# Side-chain swaps in a minibinder against a DUF6378 domain-containing protein

A tryptophan sits amid the helical site examined here on a DUF6378 domain-containing protein, with nonpolar neighbors close by and charged residues farther out. A helical, 66-residue minibinder was varied against this site. Binding was never measured, and every structure and outcome below is a computed prediction.

Target sequence: MSTQDNSNVQDAGKLASEVGEVIANRNGTHGDPIENHDHIADLWNAYLGVRSGSNNGNSRVLRRPLRGDEVADMMILLKLSRKHVGGMDTDHYRDSIGYAAIASLYVPEGHDNAAEAQE

Starting binder sequence: SLESAKRKLLPIMMKIMGALAGEEEVDVDEVEEEAEEVLEELEEEGEDTDELAEHLSEAIAFLRAQ

Modelled complex:
Amino acid sequence: MSTQDNSNVQDAGKLASEVGEVIANRNGTHGDPIENHDHIADLWNAYLGVRSGSNNGNSRVLRRPLRGDEVADMMILLKLSRKHVGGMDTDHYRDSIGYAAIASLYVPEGHDNAAEAQE
Amino acid sequence: SLESAKRKLLPIMMKIMGALAGEEEVDVDEVEEEAEEVLEELEEEGEDTDELAEHLSEAIAFLRAQ
Repeated sequence: MSTQDNSNVQDAGKLASEVGEVIANRNGTHGDPIENHDHIADLWNAYLGVRSGSNNGNSRVLRRPLRGDEVADMMILLKLSRKHVGGMDTDHYRDSIGYAAIASLYVPEGHDNAAEAQE
Repeated sequence: SLESAKRKLLPIMMKIMGALAGEEEVDVDEVEEEAEEVLEELEEEGEDTDELAEHLSEAIAFLRAQ
């Protein structure tokens, strides 16, 4: 394998690690990301219910309320749209990795416990 | 009018949501005042704003505590 192939793997890994360090170093300055994204979901759900109904009997356009992980998914879609329109930029990928990490916090416990089984 | 109140609501919500996501900075006092004004207009137009007002108030309180 060429030296360039090894450098590309290290560069991709470094980007992901940098995003992880930014998240880990947010020491209460931005609040709990689950709570923040649940608040955003609540606002969307309330807005869509109000917007869809001119009278109080027609409050929702969705089959079920949005969840906070789905808010993070939509932010990833926004970053992909910005890439498509405005061109390649590392920041679109950094932001997408960050939102994927936030969404991953919604995965129930027991789906990612392989590391603890080694003990 | 109802249409006018709805047009004012979305930009206010986008400011709050952007701040919650860490994408933007907002003047929380200004946003709170704008939200209260739009809620009043929606109520005058016959909308049931109880759920929306509750979530707006909770989000604003959360931003203020940061």

All swaps were made in the binder. Each candidate was built from, and compared with, the best design so far.

## 1. A21S and Q66A

Binder Ala21, in helix 1, grazed target Ile40 and Tyr99, while the terminal Gln66 brushed target His30 and Asn36. With both swaps, the binder was expected to bind less avidly than the starting design. It could not be placed reliably on the target. A serine hydroxyl may have been poorly suited to the surface near Ile40, but the swaps were not tested separately. Neither was kept.

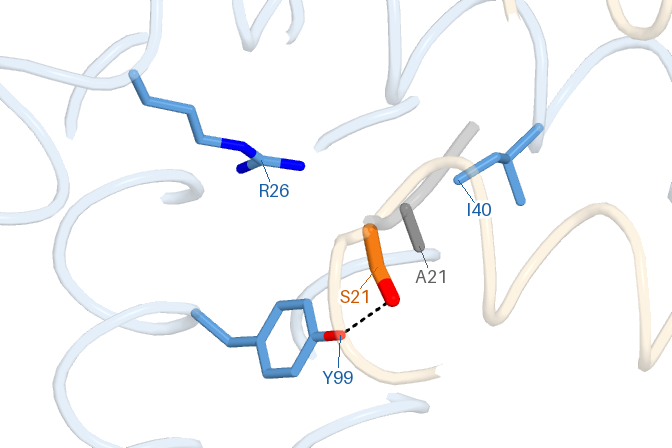
A21S near target Arg26, Ile40 and Tyr99, with the old side chain in gray, the new one in orange and target residues in blue. Only one of the repeated predictions is pictured each time, with dashes for its possible hydrogen bonds; the text goes by what most predictions agree on, which may be fewer bonds.

## 2. L9I and L20F

In helix 1, binder Leu9 rested on target Tyr47. Leu20 lay against target His39 and Ile40, and its backbone hydrogen-bonded to Asn36. The model suggested that the pair loosened binding, and it was dropped. No dependable binding geometry emerged. Both replacements were hydrophobic, so shape was the likelier problem, whether isoleucine's branching or phenylalanine's bulk.

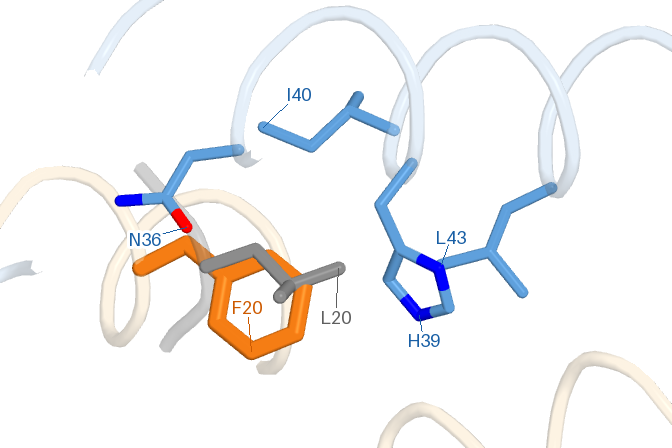
L20F beside target Asn36, His39, Ile40 and Leu43.

## 3. L20N

This candidate changed only binder Leu20, the neighbor of target His39 and Ile40, to a polar residue of similar size. The predicted call was a large reduction in binding, and leucine stayed. The position of the binder became uncertain. An amide probably could not replace leucine's nonpolar contact with Ile40.

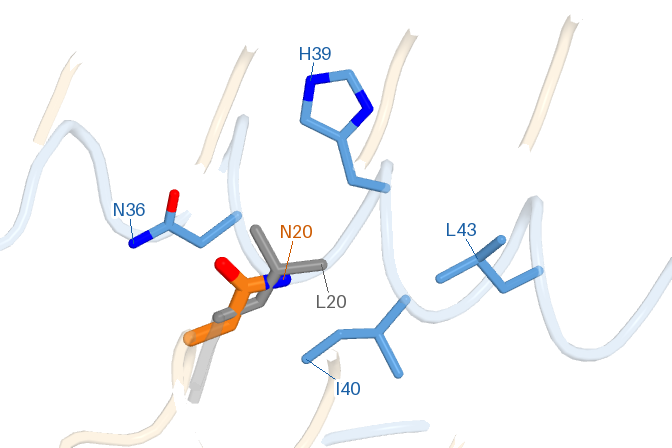
L20N, with the variant laid onto the earlier design's pose, near target Asn36, His39, Ile40 and Leu43.

## 4. L10M

Binder Leu10, in helix 1, leaned on target Tyr47. Following L10M, predicted binding was essentially unaltered. Met10 reached target Trp44 as well as Tyr47, but binder Met14 lost its own contact with Trp44. The gain and loss may have canceled, and the swap was not retained.

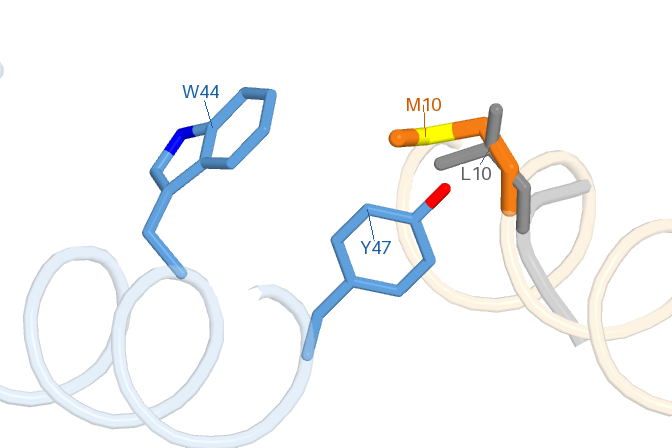
L10M beside target Trp44 and Tyr47.

## 5. L56V

Binder Leu56, in helix 3, sat against target Leu43. Relative to the starting design, L56V made the modeled interaction stronger, and this candidate became the best design so far. Val56 made only glancing contact with Leu43, so the contacts did not explain the gain. A shorter side chain may have let the surrounding residues settle more comfortably.

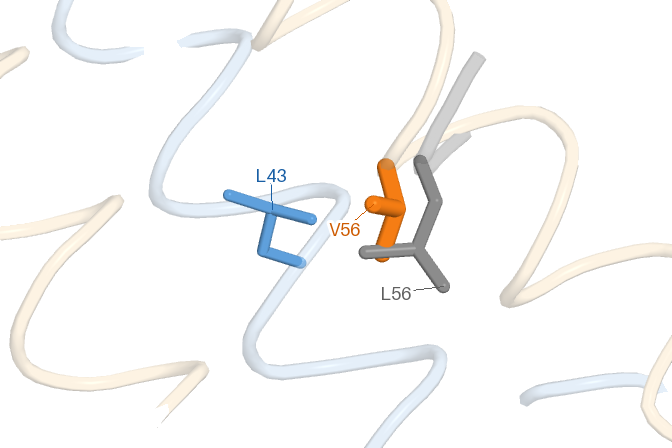
L56V beside target Leu43.

## 6. D48Q and L52V

In helix 3, binder Asp48 skimmed target loop residue Asn55, and Leu52 covered target Ala46 and Val50. This candidate was expected to bind about as avidly as the best design so far and was set aside. Gln48 found no steady partner, and Val52 kept Ala46 but not Val50. Binder Lys6 and Met14 also lost target Arg51 and Trp44, respectively. These contacts appeared dispensable in this combination.

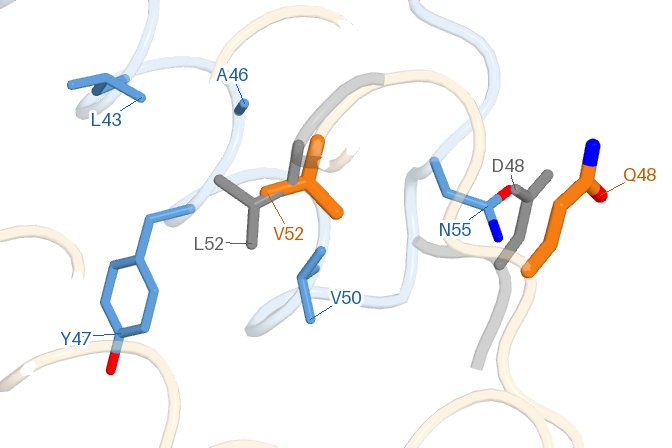
L52V and D48Q near target Ala46, Tyr47, Val50 and Asn55.

## 7. L9I and E23F

Binder Leu9 contacted target Tyr47. Glu23, in a binder loop, formed a salt bridge with target Lys79 and a hydrogen bond with Tyr99, touched Met75, and lay near the like-charged Asp95. The model suggested that the pair loosened binding greatly, and it was discarded. No trustworthy complex resulted. Phenylalanine could supply neither of glutamate's polar bonds, a plausible cause, although L9I may also have contributed.

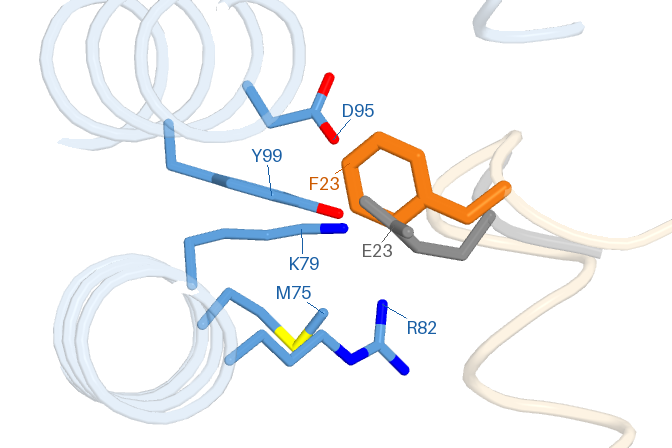
E23F, with the variant laid onto the earlier design's pose, near target Met75, Lys79, Asp95 and Tyr99.

## 8. F62L

Binder Phe62, late in helix 3, lay across target Glu35, Asn36 and His39. The prediction for F62L was little change in binding, so phenylalanine remained. Leu62 kept Glu35 and His39, while binder Leu20 traded its packing against His39 for Asn36. Binder Glu51 took over a salt bridge to target Arg51 from binder Glu3. An aromatic ring was apparently not essential at position 62.

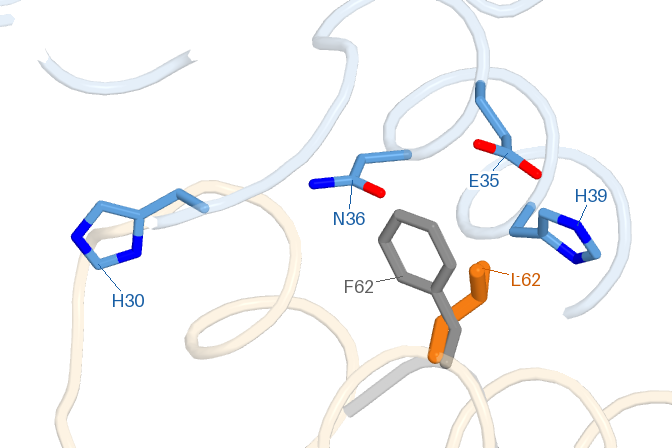
F62L near target Glu35, Asn36 and His39.

## 9. H55N and F62P

In helix 3, binder His55 rested against target Asp42, and Phe62 against target Glu35, Asn36 and His39. Following these swaps, predicted binding was sharply reduced, and neither was carried forward. The model found no convincing placement. Proline lacks the backbone amide hydrogen that a helix needs and may have distorted helix 3, though the effect of H55N could not be separated.

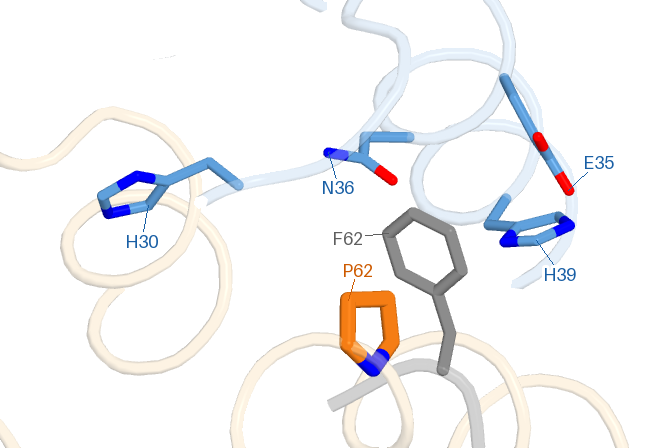
F62P near target Glu35, Asn36 and His39.

## 10. A21M and F62M

Binder Ala21 lay just within reach of target Ile40 and Tyr99, and Phe62 spanned target Glu35, Asn36 and His39. Relative to the best design so far, the methionines made the computed interaction weaker and were dropped. Met21 reached target His37, Ile40, Met75 and Tyr99, with a backbone hydrogen bond to Arg26. However, Met62 lost Glu35, binder Met17 lost target Leu43, and binder Glu3 lost its salt bridge. The added bulk may have disturbed the seating of helix 1.

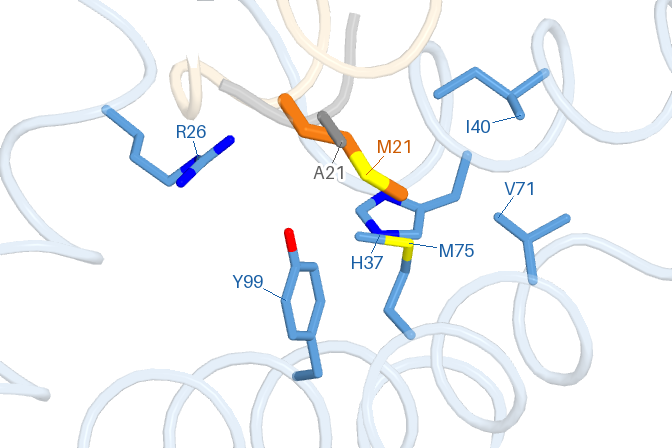
A21M among target Arg26, His37, Ile40, Met75 and Tyr99.

## 11. K6L and E51N

Binder Lys6, in helix 1, lay against target Arg51, while Glu51 in helix 3 had no steady target partner. With these swaps, the binder was expected to bind more avidly, and it became the best design so far. Leu6 kept the Arg51 contact, Asn51 met target Gly57, and binder Ala59 gained target Leu43. Leucine could cover arginine's aliphatic stem without charge repulsion, a possible benefit, but neither swap was isolated.

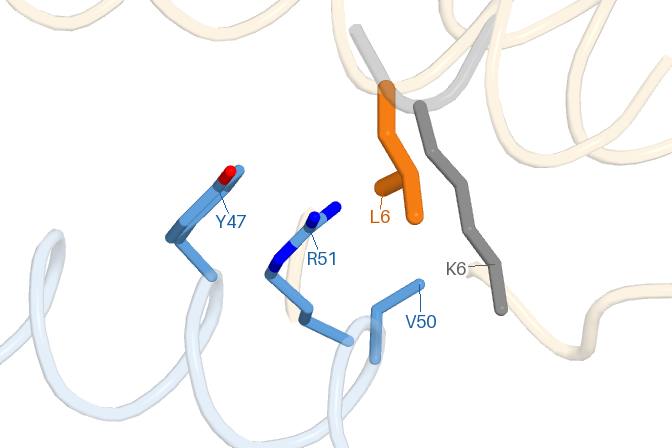
K6L near target Tyr47, Val50 and Arg51.

## 12. A59M and F62R

Binder Ala59, in helix 3, now touched target Leu43, and Phe62 still faced target Glu35, Asn36 and His39. The model suggested that the pair loosened binding substantially, and it was not adopted. The complex became too uncertain to interpret. Methionine may have overfilled the space beside Leu43, or arginine may have fitted poorly despite the nearby acidic residues.

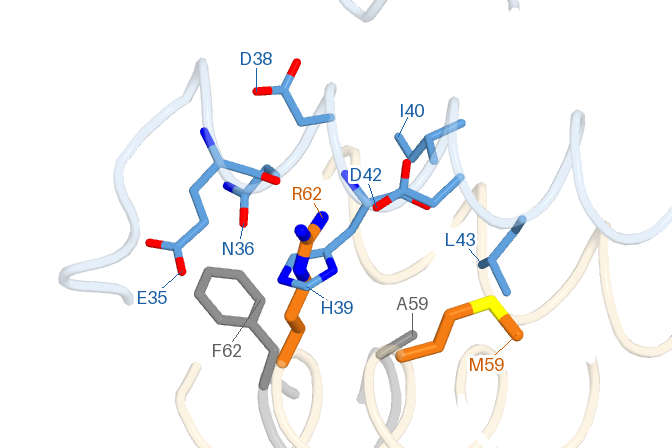
F62R and A59M, with the variant laid onto the earlier design's pose, near target Glu35, Asn36, His39 and Leu43.

## 13. L10M

L10M was tried again, with binder Leu10 now touching both target Trp44 and Tyr47. The predicted call was no appreciable effect on binding, and leucine was retained. Met10 held the same partners, while binder Met14 again lost Trp44. Either hydrophobic side chain seemed adequate against these rings.

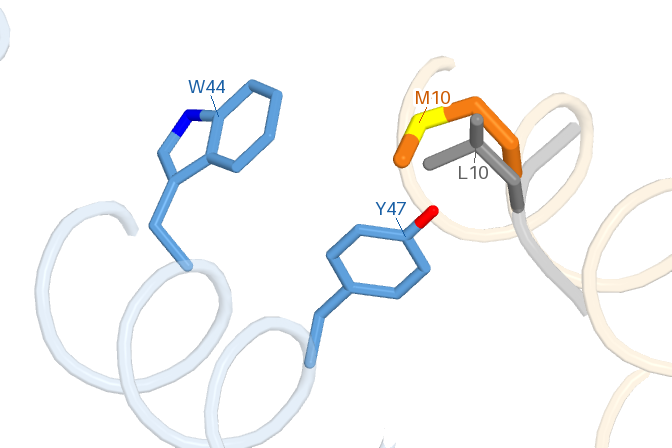
L10M next to target Trp44 and Tyr47.

## 14. L20Y

Binder Leu20 still lay against target His39 and Ile40. Following L20Y, modeled binding was greatly reduced, and the swap was dropped. Tyr20 kept both partners and added target Asn36, but binder Met17 and Ala59 lost target Leu43, and Met14 lost Trp44. The larger ring probably disrupted neighboring hydrophobic packing, outweighing the contacts gained.

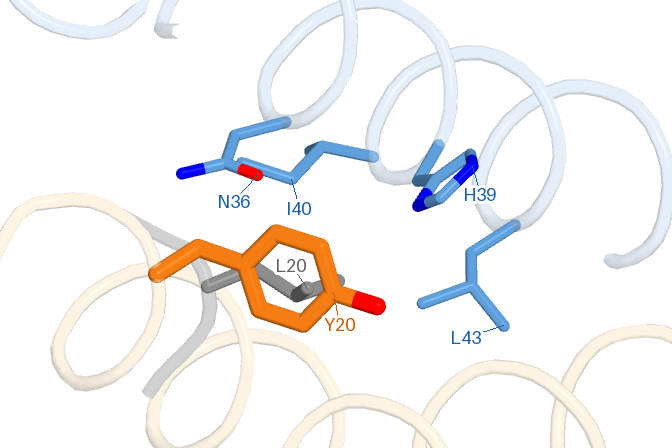
L20Y beside target Asn36, His39, Ile40 and Leu43.

## 15. L20N and F62H

Binder Leu20 and Phe62 both touched target His39, with Leu20 also on Ile40 and Phe62 on Glu35 and Asn36. Relative to the best design so far, the pair made the predicted interaction far weaker and was discarded. The binder shifted. Asn20 hydrogen-bonded to target Asn36 and the backbone of His30 and Gly31, and His62 to Glu35, while binder Leu9 and Met13 left target Tyr47. The polar bonds apparently did not compensate for lost packing, consistent with L20N alone.

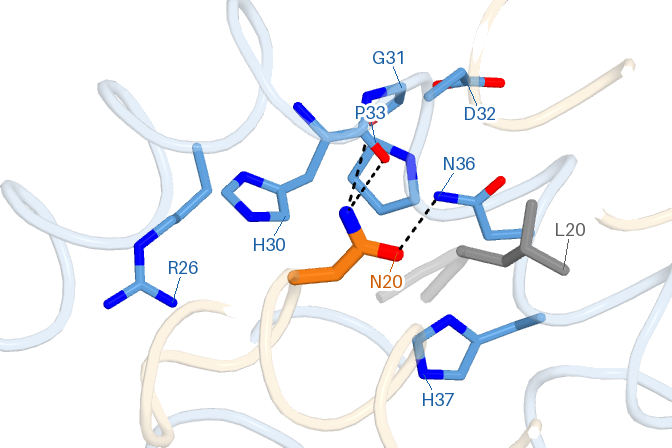
L20N, with the old binder laid onto the new pose, near target His30, Gly31, Pro33 and Asn36.

## 16. L9K

Binder Leu9 rested on the ring of target Tyr47. With L9K, the binder was expected to bind far less avidly, so leucine stayed. Lys9 still touched Tyr47, but binder Leu10 and Met14 lost target Trp44, and binder Glu3 lost its salt bridge to target Arg51. A positive charge beside this hydrophobic patch may have unsettled helix 1.

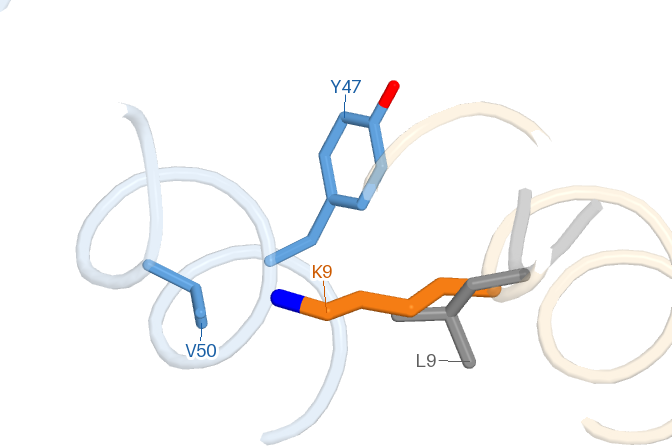
L9K beside target Tyr47 and Val50.

## 17. M14Q and F62Y

Binder Met14, in helix 1, touched target Trp44, and Phe62 covered target Glu35, Asn36 and His39. The model suggested that the pair tightened binding, and both swaps were kept. Gln14 had no steady target contact. Tyr62 preserved the ring's contacts and hydrogen-bonded to Asn36, while binder Gln66 lost its bond to that residue and binder His55 gained target Ala46. The hydroxyl was a plausible source of the gain, although M14Q may have contributed.

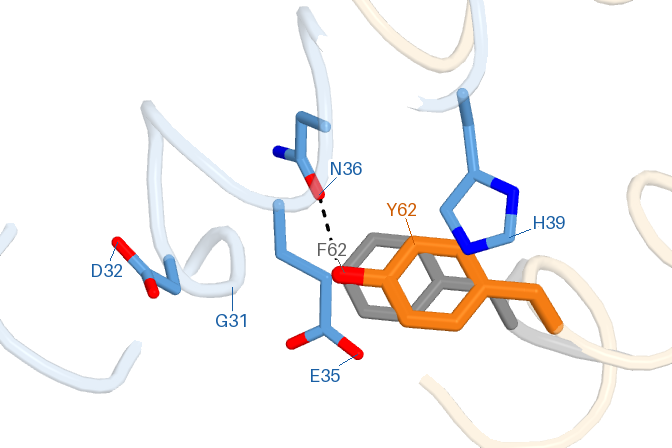
F62Y near target Glu35, Asn36 and His39.

## The final design

Candidate 17 was the best overall, carrying K6L, M14Q, E51N, L56V and F62Y. It was predicted to bind far better than the starting design, with a confidently modeled interface.

Final binder sequence: SLESALRKLLPIMQKIMGALAGEEEVDVDEVEEEAEEVLEELEEEGEDTDNLAEHVSEAIAYLRAQ

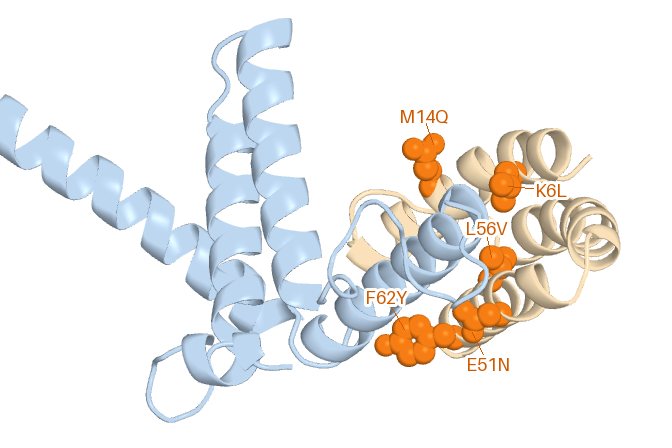
The whole final complex, with the target in pale blue, the binder in pale orange and side chains that differ from the start as orange spheres.

## What the predictions favored

The predictions favored nonpolar cover over target Ile40, Leu43, Trp44, Tyr47 and Val50. Binder Leu6, Leu10, Met13, Ile16, Met17 and Leu20 supplied it from helix 1, with Leu52 and Ala59 from helix 3. Methionine served equally at position 10, and valine was preferred to leucine at 56. Positions 13, 16 and 17 were never varied.

Around this patch, the favored design paired binder Glu3 with target Arg51, binder Glu23 with target Lys79 and Tyr99, and binder His55 with target Asp42. Position 62 accepted phenylalanine or leucine, and tyrosine there added a hydrogen bond to target Asn36.

The clearest changes to avoid were asparagine or tyrosine at binder position 20 and lysine at 9. Isoleucine at 9, phenylalanine at 20 or 23, replacements for Ala21, asparagine at 55, methionine at 59, and proline, arginine, histidine or methionine at 62 were disfavored only in paired swaps. Overall, the predictions favored closely fitted hydrophobic side chains, with polar groups at the rim, over extra contacts gained through bulk.